# Designing a minibinder for a bacterial DUF433 domain-containing protein

This site on a bacterial DUF433 domain-containing protein mixes acidic side chains with aromatic rings and arginines. A binder has to cover the rings while compensating the charged groups for the water they give up.

Target sequence: MARHSLNLPKQLKQQAETWAQQQGVSLNQFILWAISEKMERLENQLDDPRFPHVAYQRGVAGQLTPKIRDTNIRVQTIVIAHRDWKLSHAQIAEDYDLTDIQVRDAWAFYQAHRDEIDAVITEEEILEQTRA

The starting design is a 64-residue minibinder that meets the site with two helices and the loop between them.

Starting sequence: LEELRKQLGRVQRLQKRADAAGKTIARYGEGASMNTRLIFDETSVALQKQHVKYMALKAQYEAQ

A model of the two together, with the target as the first chain:
Amino acid sequence: MARHSLNLPKQLKQQAETWAQQQGVSLNQFILWAISEKMERLENQLDDPRFPHVAYQRGVAGQLTPKIRDTNIRVQTIVIAHRDWKLSHAQIAEDYDLTDIQVRDAWAFYQAHRDEIDAVITEEEILEQTRA
Amino acid sequence: LEELRKQLGRVQRLQKRADAAGKTIARYGEGASMNTRLIFDETSVALQKQHVKYMALKAQYEAQ
Repeated sequence: MARHSLNLPKQLKQQAETWAQQQGVSLNQFILWAISEKMERLENQLDDPRFPHVAYQRGVAGQLTPKIRDTNIRVQTIVIAHRDWKLSHAQIAEDYDLTDIQVRDAWAFYQAHRDEIDAVITEEEILEQTRA
Repeated sequence: LEELRKQLGRVQRLQKRADAAGKTIARYGEGASMNTRLIFDETSVALQKQHVKYMALKAQYEAQ
């Protein structure tokens, strides 16, 4: 656990303490929630509004990864399933229990962000021996 | 009957893909990519879900 001292303006500190008390939490907890909410808002600003079914979410290593919203299924998985496994979008939807529009949004997102997604796929292939 | 056949198809496709990813993980161990491990996990979860649906549907269609 990391520690960090904060210099809070007097009025801001007093207001935050009042709100934290009203919510039934410590000032520390209130600040942690505020930081988390700010980070979530910044992540949402990265979302491409053309594709409402795709959202960036943090992976295990902390990097943001585009996934189908409200699922753990990455856009990369849709790309590999269609491009490499030769599954139709309908088959992918059926197999992964997704709607057709979720799969179409993920594929359309890939086409608009091809360099980003291809770079991640290629980097992982270089690190892994995939030769038959 | 057509619905049962379609559900079996979903299970078989997912099984094939999970097996392929699993073979890669077994072959390369820690050398298998994060993408391969994530595909295995994602596909295995989907397989379990679709298999449960298949078993329930099969029980409904059996005349016993």

Its first helix lies against the target's Trp85 and the stretch from Gln91 to Tyr96. Its loop meets target Glu124 and Glu128, and its second helix runs from target Arg74 to Asp97. All structures and binding effects here, however plausible, are computed predictions and have not been measured.

## 1. Arginine 10 to lysine and lysine 53 to arginine

Relative to the starting design, changing arginine 10 to lysine and lysine 53 to arginine makes the predicted interaction stronger. In the first helix, Lys10 still rests against target Glu94 but lacks arginine's salt bridge, and binder Arg13 stops packing against target Asp95. In the second helix, Arg53 keeps the salt bridge to target Asp97.

Arginine's broad guanidinium group may engage that carboxylate better, although this variant alone cannot separate the mutations. Both are carried forward in the running best.

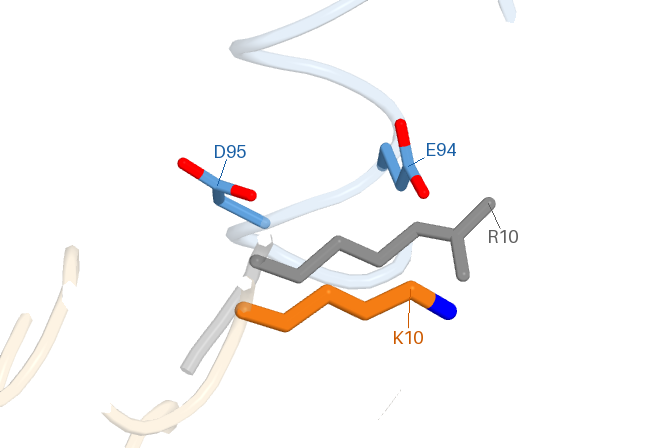
Arginine 10 to lysine beside target Glu94 and Asp95, with the old side chain gray, the new one orange and target residues blue. The close-ups each come from a single predicted structure, whose polar contacts are dashed; the discussion ignores those that don't recur across predictions.

## 2. Threonine 36 to valine

Versus the running best, the threonine 36 to valine variant is predicted to bind worse. Thr36, early in the second helix, only grazes target Glu128. Val36 makes a backbone hydrogen bond to target Glu124, and binder Asn35 gains one to target Arg74, but binder Ile39 loses its packing against target Ile80. Replacing a hydroxyl with a methyl may suit these acidic surroundings poorly, and threonine stays.

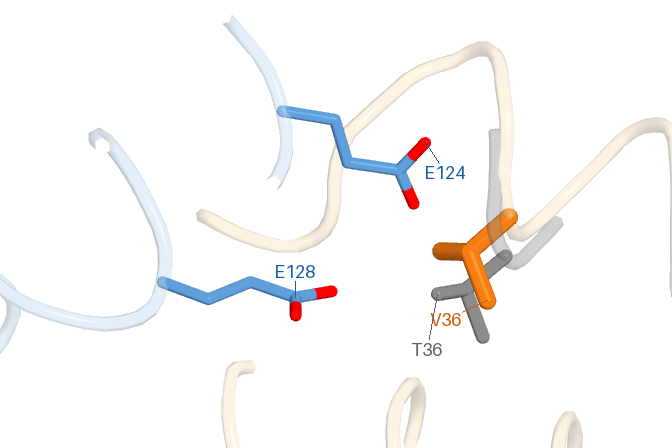
Threonine 36 to valine, with target Glu124 and Glu128.

## 3. Lysine 10 to arginine

Evaluating lysine 10 to arginine suggests that predicted binding is about unchanged. Arg10 recovers its salt bridge to target Glu94. Binder Arg13 also bridges to Glu94 and packs against target Asp95, while binder Tyr28 reaches target Ala132.

These extra contacts bring no clear benefit, so Lys10 stays. Because this variant differs from the start only at position 53, it points to Arg53 as the source of the earlier gain.

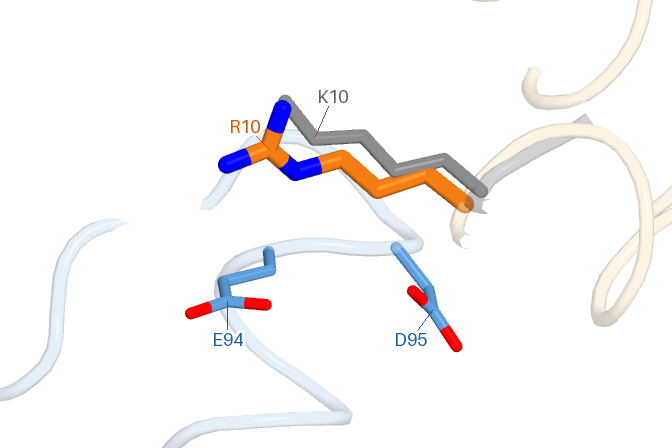
Lysine 10 to arginine, with target Glu94 and Asp95.

## 4. Leucine 38 to glutamine

The takeaway for leucine 38 to glutamine is that predicted binding improves. Leu38, in the second helix, lies against target Arg74. Glutamine preserves that packing and adds a hydrogen bond, so its amide is plausibly a better neighbor for the charged guanidinium.

Elsewhere, binder Lys6 and Arg13 gain salt bridges to target Glu94, while binder Ile39 and Glu42 give up some contacts, so the benefit may not be purely local. Gln38 is kept.

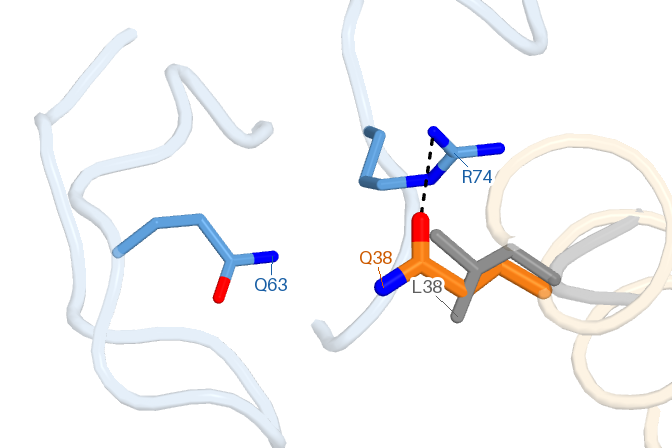
Leucine 38 to glutamine, with target Gln63 and Arg74.

## 5. Serine 33 to histidine

Relative to the running best, serine 33 to histidine makes the modelled interaction far weaker. In the binder's loop, Ser33 nestles against target Glu124 and Glu128, with backbone and side-chain hydrogen bonds to the latter. The variant cannot be placed reliably on the target. An imidazole ring may be too large for a spot that fits a hydroxyl, and serine remains.

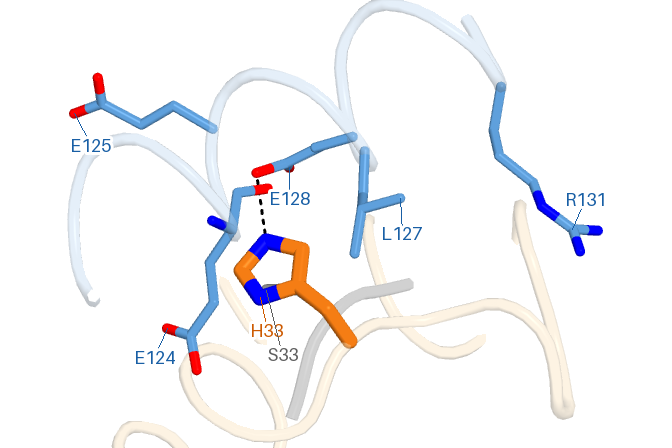
Serine 33 to histidine, with target residues including Glu124, Glu128 and Arg131.

## 6. Arginine 53 to asparagine

Versus the running best, the arginine 53 to asparagine variant is expected to bind far worse. Arg53 forms a salt bridge with target Asp97, and no dependable bound structure emerges with asparagine. The shorter, neutral amide probably lacks both the reach and the charge for this pairing. Arg53 stays.

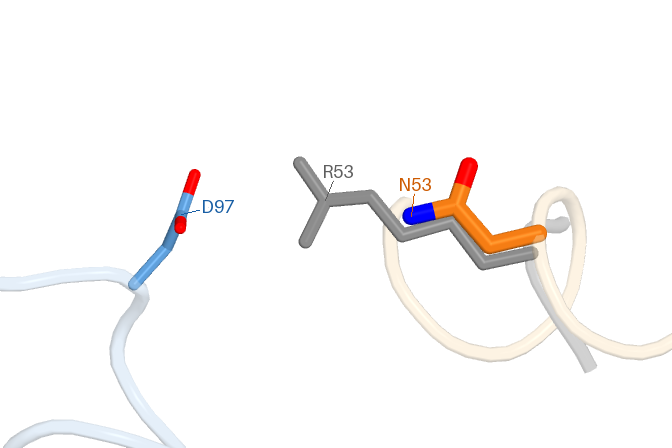
Arginine 53 to asparagine, with target Asp97.

## 7. Lysine 10 to tyrosine and arginine 53 to histidine

Modelling lysine 10 to tyrosine with arginine 53 to histidine suggests much poorer binding. The original side chains meet target Glu94 and Asp97 respectively, but where the new rings would sit is uncertain. Removing positive charge opposite these acids is a likely cost, though neither mutation can be blamed alone. Both are dropped.

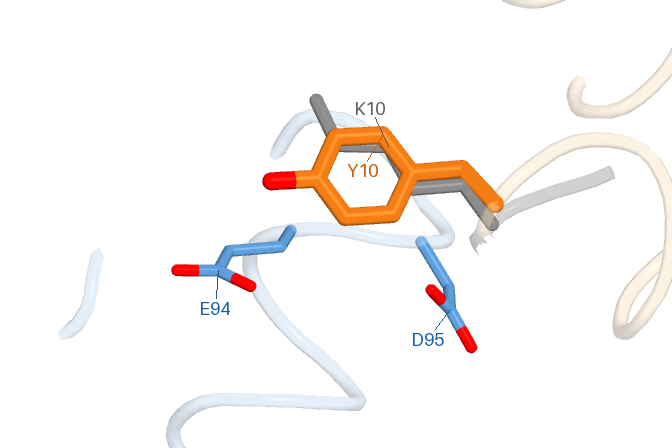
Lysine 10 to tyrosine, with target Glu94 and Asp95.

## 8. Leucine 14 to valine and alanine 20 to valine

For leucine 14 to valine with alanine 20 to valine, predicted binding deteriorates sharply. In the running best, Leu14 packs against target Asp95 and Tyr96, and Ala20 against target Trp85. The variant yields no trustworthy complex.

Valine is shorter than leucine, bulkier than alanine and less suited to a helix than either, so it could disturb the first helix at either site. Neither mutation is kept.

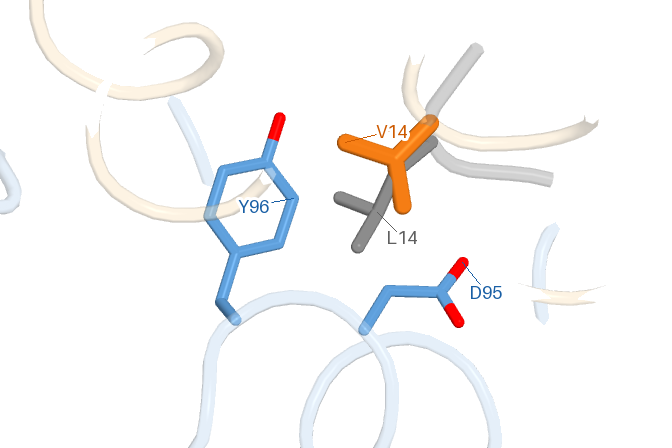
Leucine 14 to valine, with target Asp95 and Tyr96.

## 9. Glutamate 42 to aspartate

Relative to the running best, glutamate 42 to aspartate makes the computed interaction much weaker. Glu42, in the second helix, packs against target Ile73, forms a salt bridge with Arg74 and hydrogen-bonds to Thr77. Aspartate keeps the polar links and even adds a hydrogen bond to the Arg74 backbone and packing against Thr77, but it leaves Ile73.

Farther away, binder Lys6 and Arg13 lose their salt bridges to target Glu94, and binder Ala20 parts from target Trp85. The shorter acid may reach its partners only by shifting the whole binder. Glu42 stays.

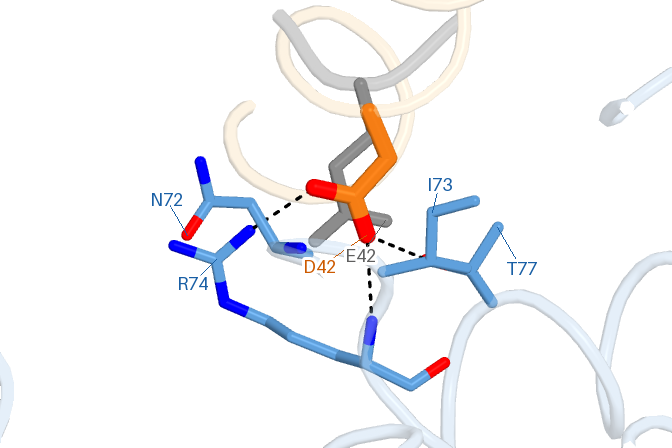
Glutamate 42 to aspartate, with target Asn72, Ile73, Arg74 and Thr77.

## 10. Arginine 17 to histidine

Versus the running best, the arginine 17 to histidine variant is predicted to bind better. Arg17, in the first helix, lies against target Trp85 and Tyr96 and hydrogen-bonds to the tyrosine. His17 touches only Trp85. Binder Ile39 and Glu42 gain packing against target Trp85 and Thr77 respectively, while binder Arg13 and Ala20 lose some.

A compact ring may fit beside the tryptophan more easily and let the second helix settle. His17 is carried forward.

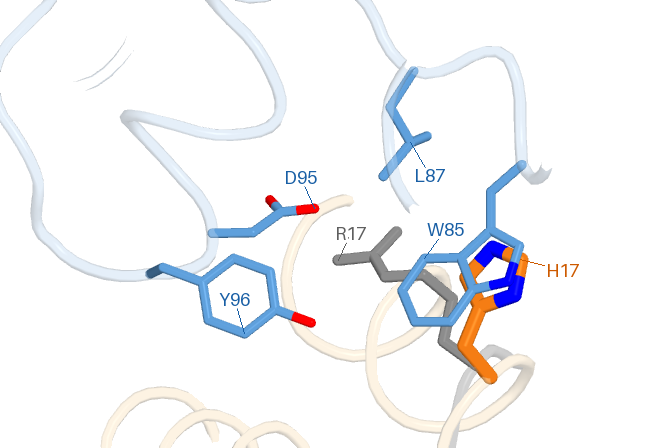
Arginine 17 to histidine, with target Trp85, Leu87, Asp95 and Tyr96.

## 11. Arginine 13 to lysine

Modelling arginine 13 to lysine suggests far poorer binding to the target. From the first helix, Arg13 forms salt bridges with target Glu94 and Asp95, whereas the lysine variant has no well-defined placement. Charge is conserved, so shape probably matters: a guanidinium can span neighboring carboxylates more readily than a single ammonium group. Arg13 remains.

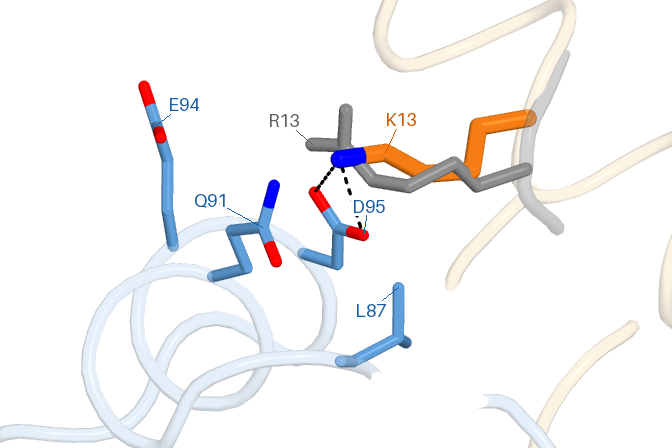
Arginine 13 to lysine, with target Leu87, Gln91, Glu94 and Asp95.

## 12. Arginine 13 to tyrosine and leucine 14 to tyrosine

The takeaway for arginine 13 to tyrosine with leucine 14 to tyrosine is a steep fall in predicted binding. The pair removes the charge facing target Glu94 and Asp95 and enlarges the side chain beside target Tyr96. With no reliable complex to inspect, lost salt bridges and crowding are both possible causes. Both mutations are discarded.

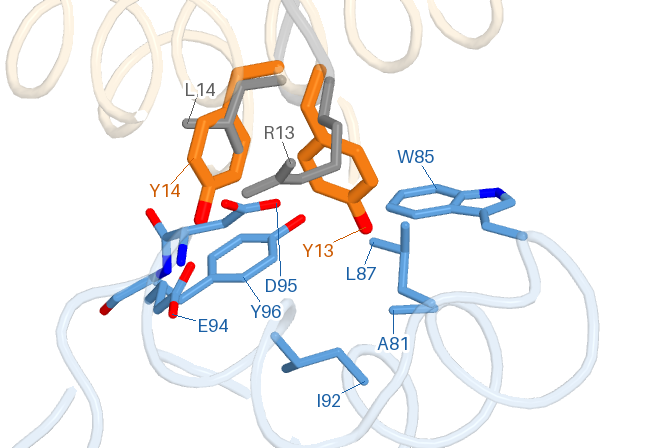
Arginine 13 to tyrosine and leucine 14 to tyrosine, laid onto the earlier design's pose, with target residues including Trp85, Glu94, Asp95 and Tyr96.

## 13. Alanine 32 to glutamine

Relative to the running best, alanine 32 to glutamine makes the predicted interaction weaker. Ala32, in the loop, only brushes target Glu128, and glutamine finds no lasting partner on the target. The contacts do not explain the loss. Alanine stays.

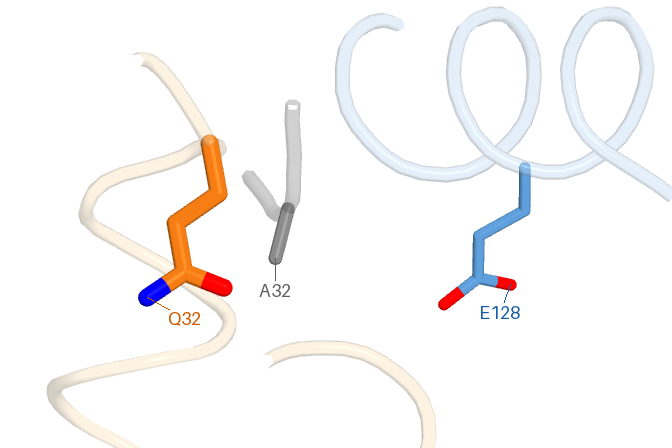
Alanine 32 to glutamine, with target Glu128.

## 14. Asparagine 35 to tyrosine and threonine 43 to tryptophan

Versus the running best, the variant with asparagine 35 to tyrosine and threonine 43 to tryptophan is expected to bind far worse. In the second helix, Asn35 hydrogen-bonds to target Arg74 and rests against Glu124, while binder Thr43 hydrogen-bonds to target Tyr96. The variant's position on the target is unresolved. Either large ring could disrupt a close polar fit, and neither is kept.

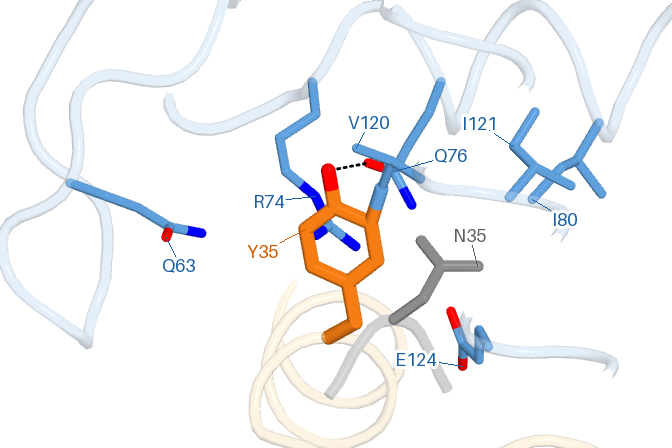
Asparagine 35 to tyrosine, with target residues including Arg74, Ile80 and Glu124.

## 15. Lysine 23 to alanine and tyrosine 28 to leucine

Modelling lysine 23 to alanine with tyrosine 28 to leucine suggests better binding. Both lie in the first helix, where position 23 makes no persistent target contact before or after. Tyr28 leans on target Arg131, whereas Leu28 packs against target Glu128 and Ala132.

Leucine may fit this end of the target more closely, and alanine may stabilize the binder's helix, but their contributions cannot be separated. Both are carried forward.

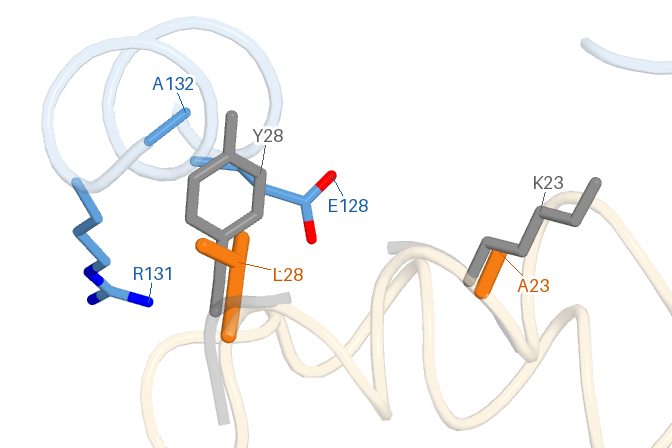
Tyrosine 28 to leucine and lysine 23 to alanine, with target Glu128, Arg131 and Ala132.

## 16. Alanine 46 to arginine and arginine 53 to glutamate

For alanine 46 to arginine with arginine 53 to glutamate, predicted binding deteriorates greatly. Ala46, in the second helix, sits against target Tyr96, and binder Arg53 pairs with target Asp97. No convincing bound arrangement emerges for the variant. Glutamate probably repels Asp97, and arginine may crowd Tyr96. Neither mutation is adopted.

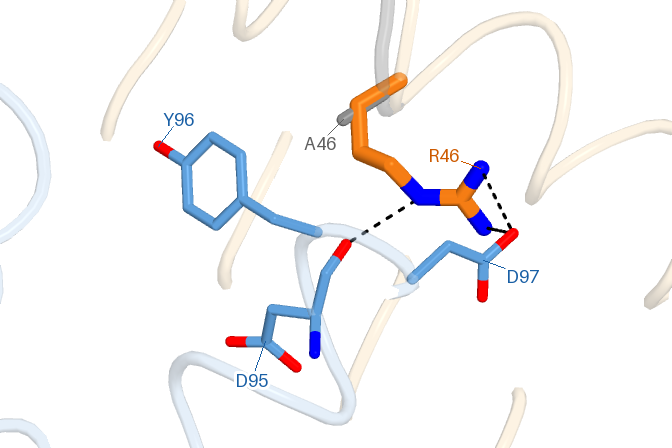
Alanine 46 to arginine, with target Asp95, Tyr96 and Asp97.

## What the target wants from a binder

The best design is variant 15, predicted to bind far better than the start and with a confidently modelled interface. It carries Lys10, His17, Ala23, Leu28, Gln38 and Arg53.

Final sequence: LEELRKQLGKVQRLQKHADAAGATIARLGEGASMNTRQIFDETSVALQKQHVRYMALKAQYEAQ

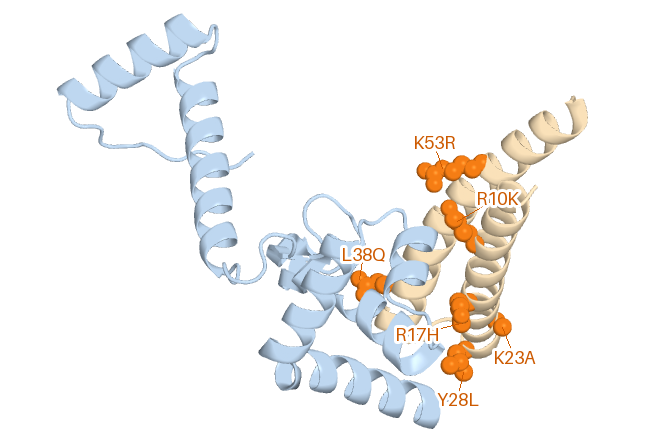
The final complex, with the target pale blue, the binder pale orange and side chains that differ from the start as orange spheres.

The predictions favor arginine at binder positions 13 and 53, facing the target's Glu94, Asp95 and Asp97, while position 10 accepts lysine or arginine. Around target Arg74, they favor polar partners of the proper length: Gln38 and Glu42, alongside the retained Asn35.

Target Trp85 and Tyr96 are covered by the binder's Leu14, His17, Ile39, Thr43 and Ala46, all modest in size, though only the preference for His17 is tested alone. Near target Glu124 and Glu128, the predictions favor the small hydroxyl side chains of binder Ser33 and Thr36, with alanine at 32 and possibly leucine at 28.

They argue against shortening Glu42, substituting lysine for Arg13, removing the positive charge at 53 or enlarging loop positions 32 and 33. Paired mutations also warn against bulky aromatic rings in the interface. Keeping a charge or adding a contact does not ensure better predicted binding here, because reach and shape appear to matter as well.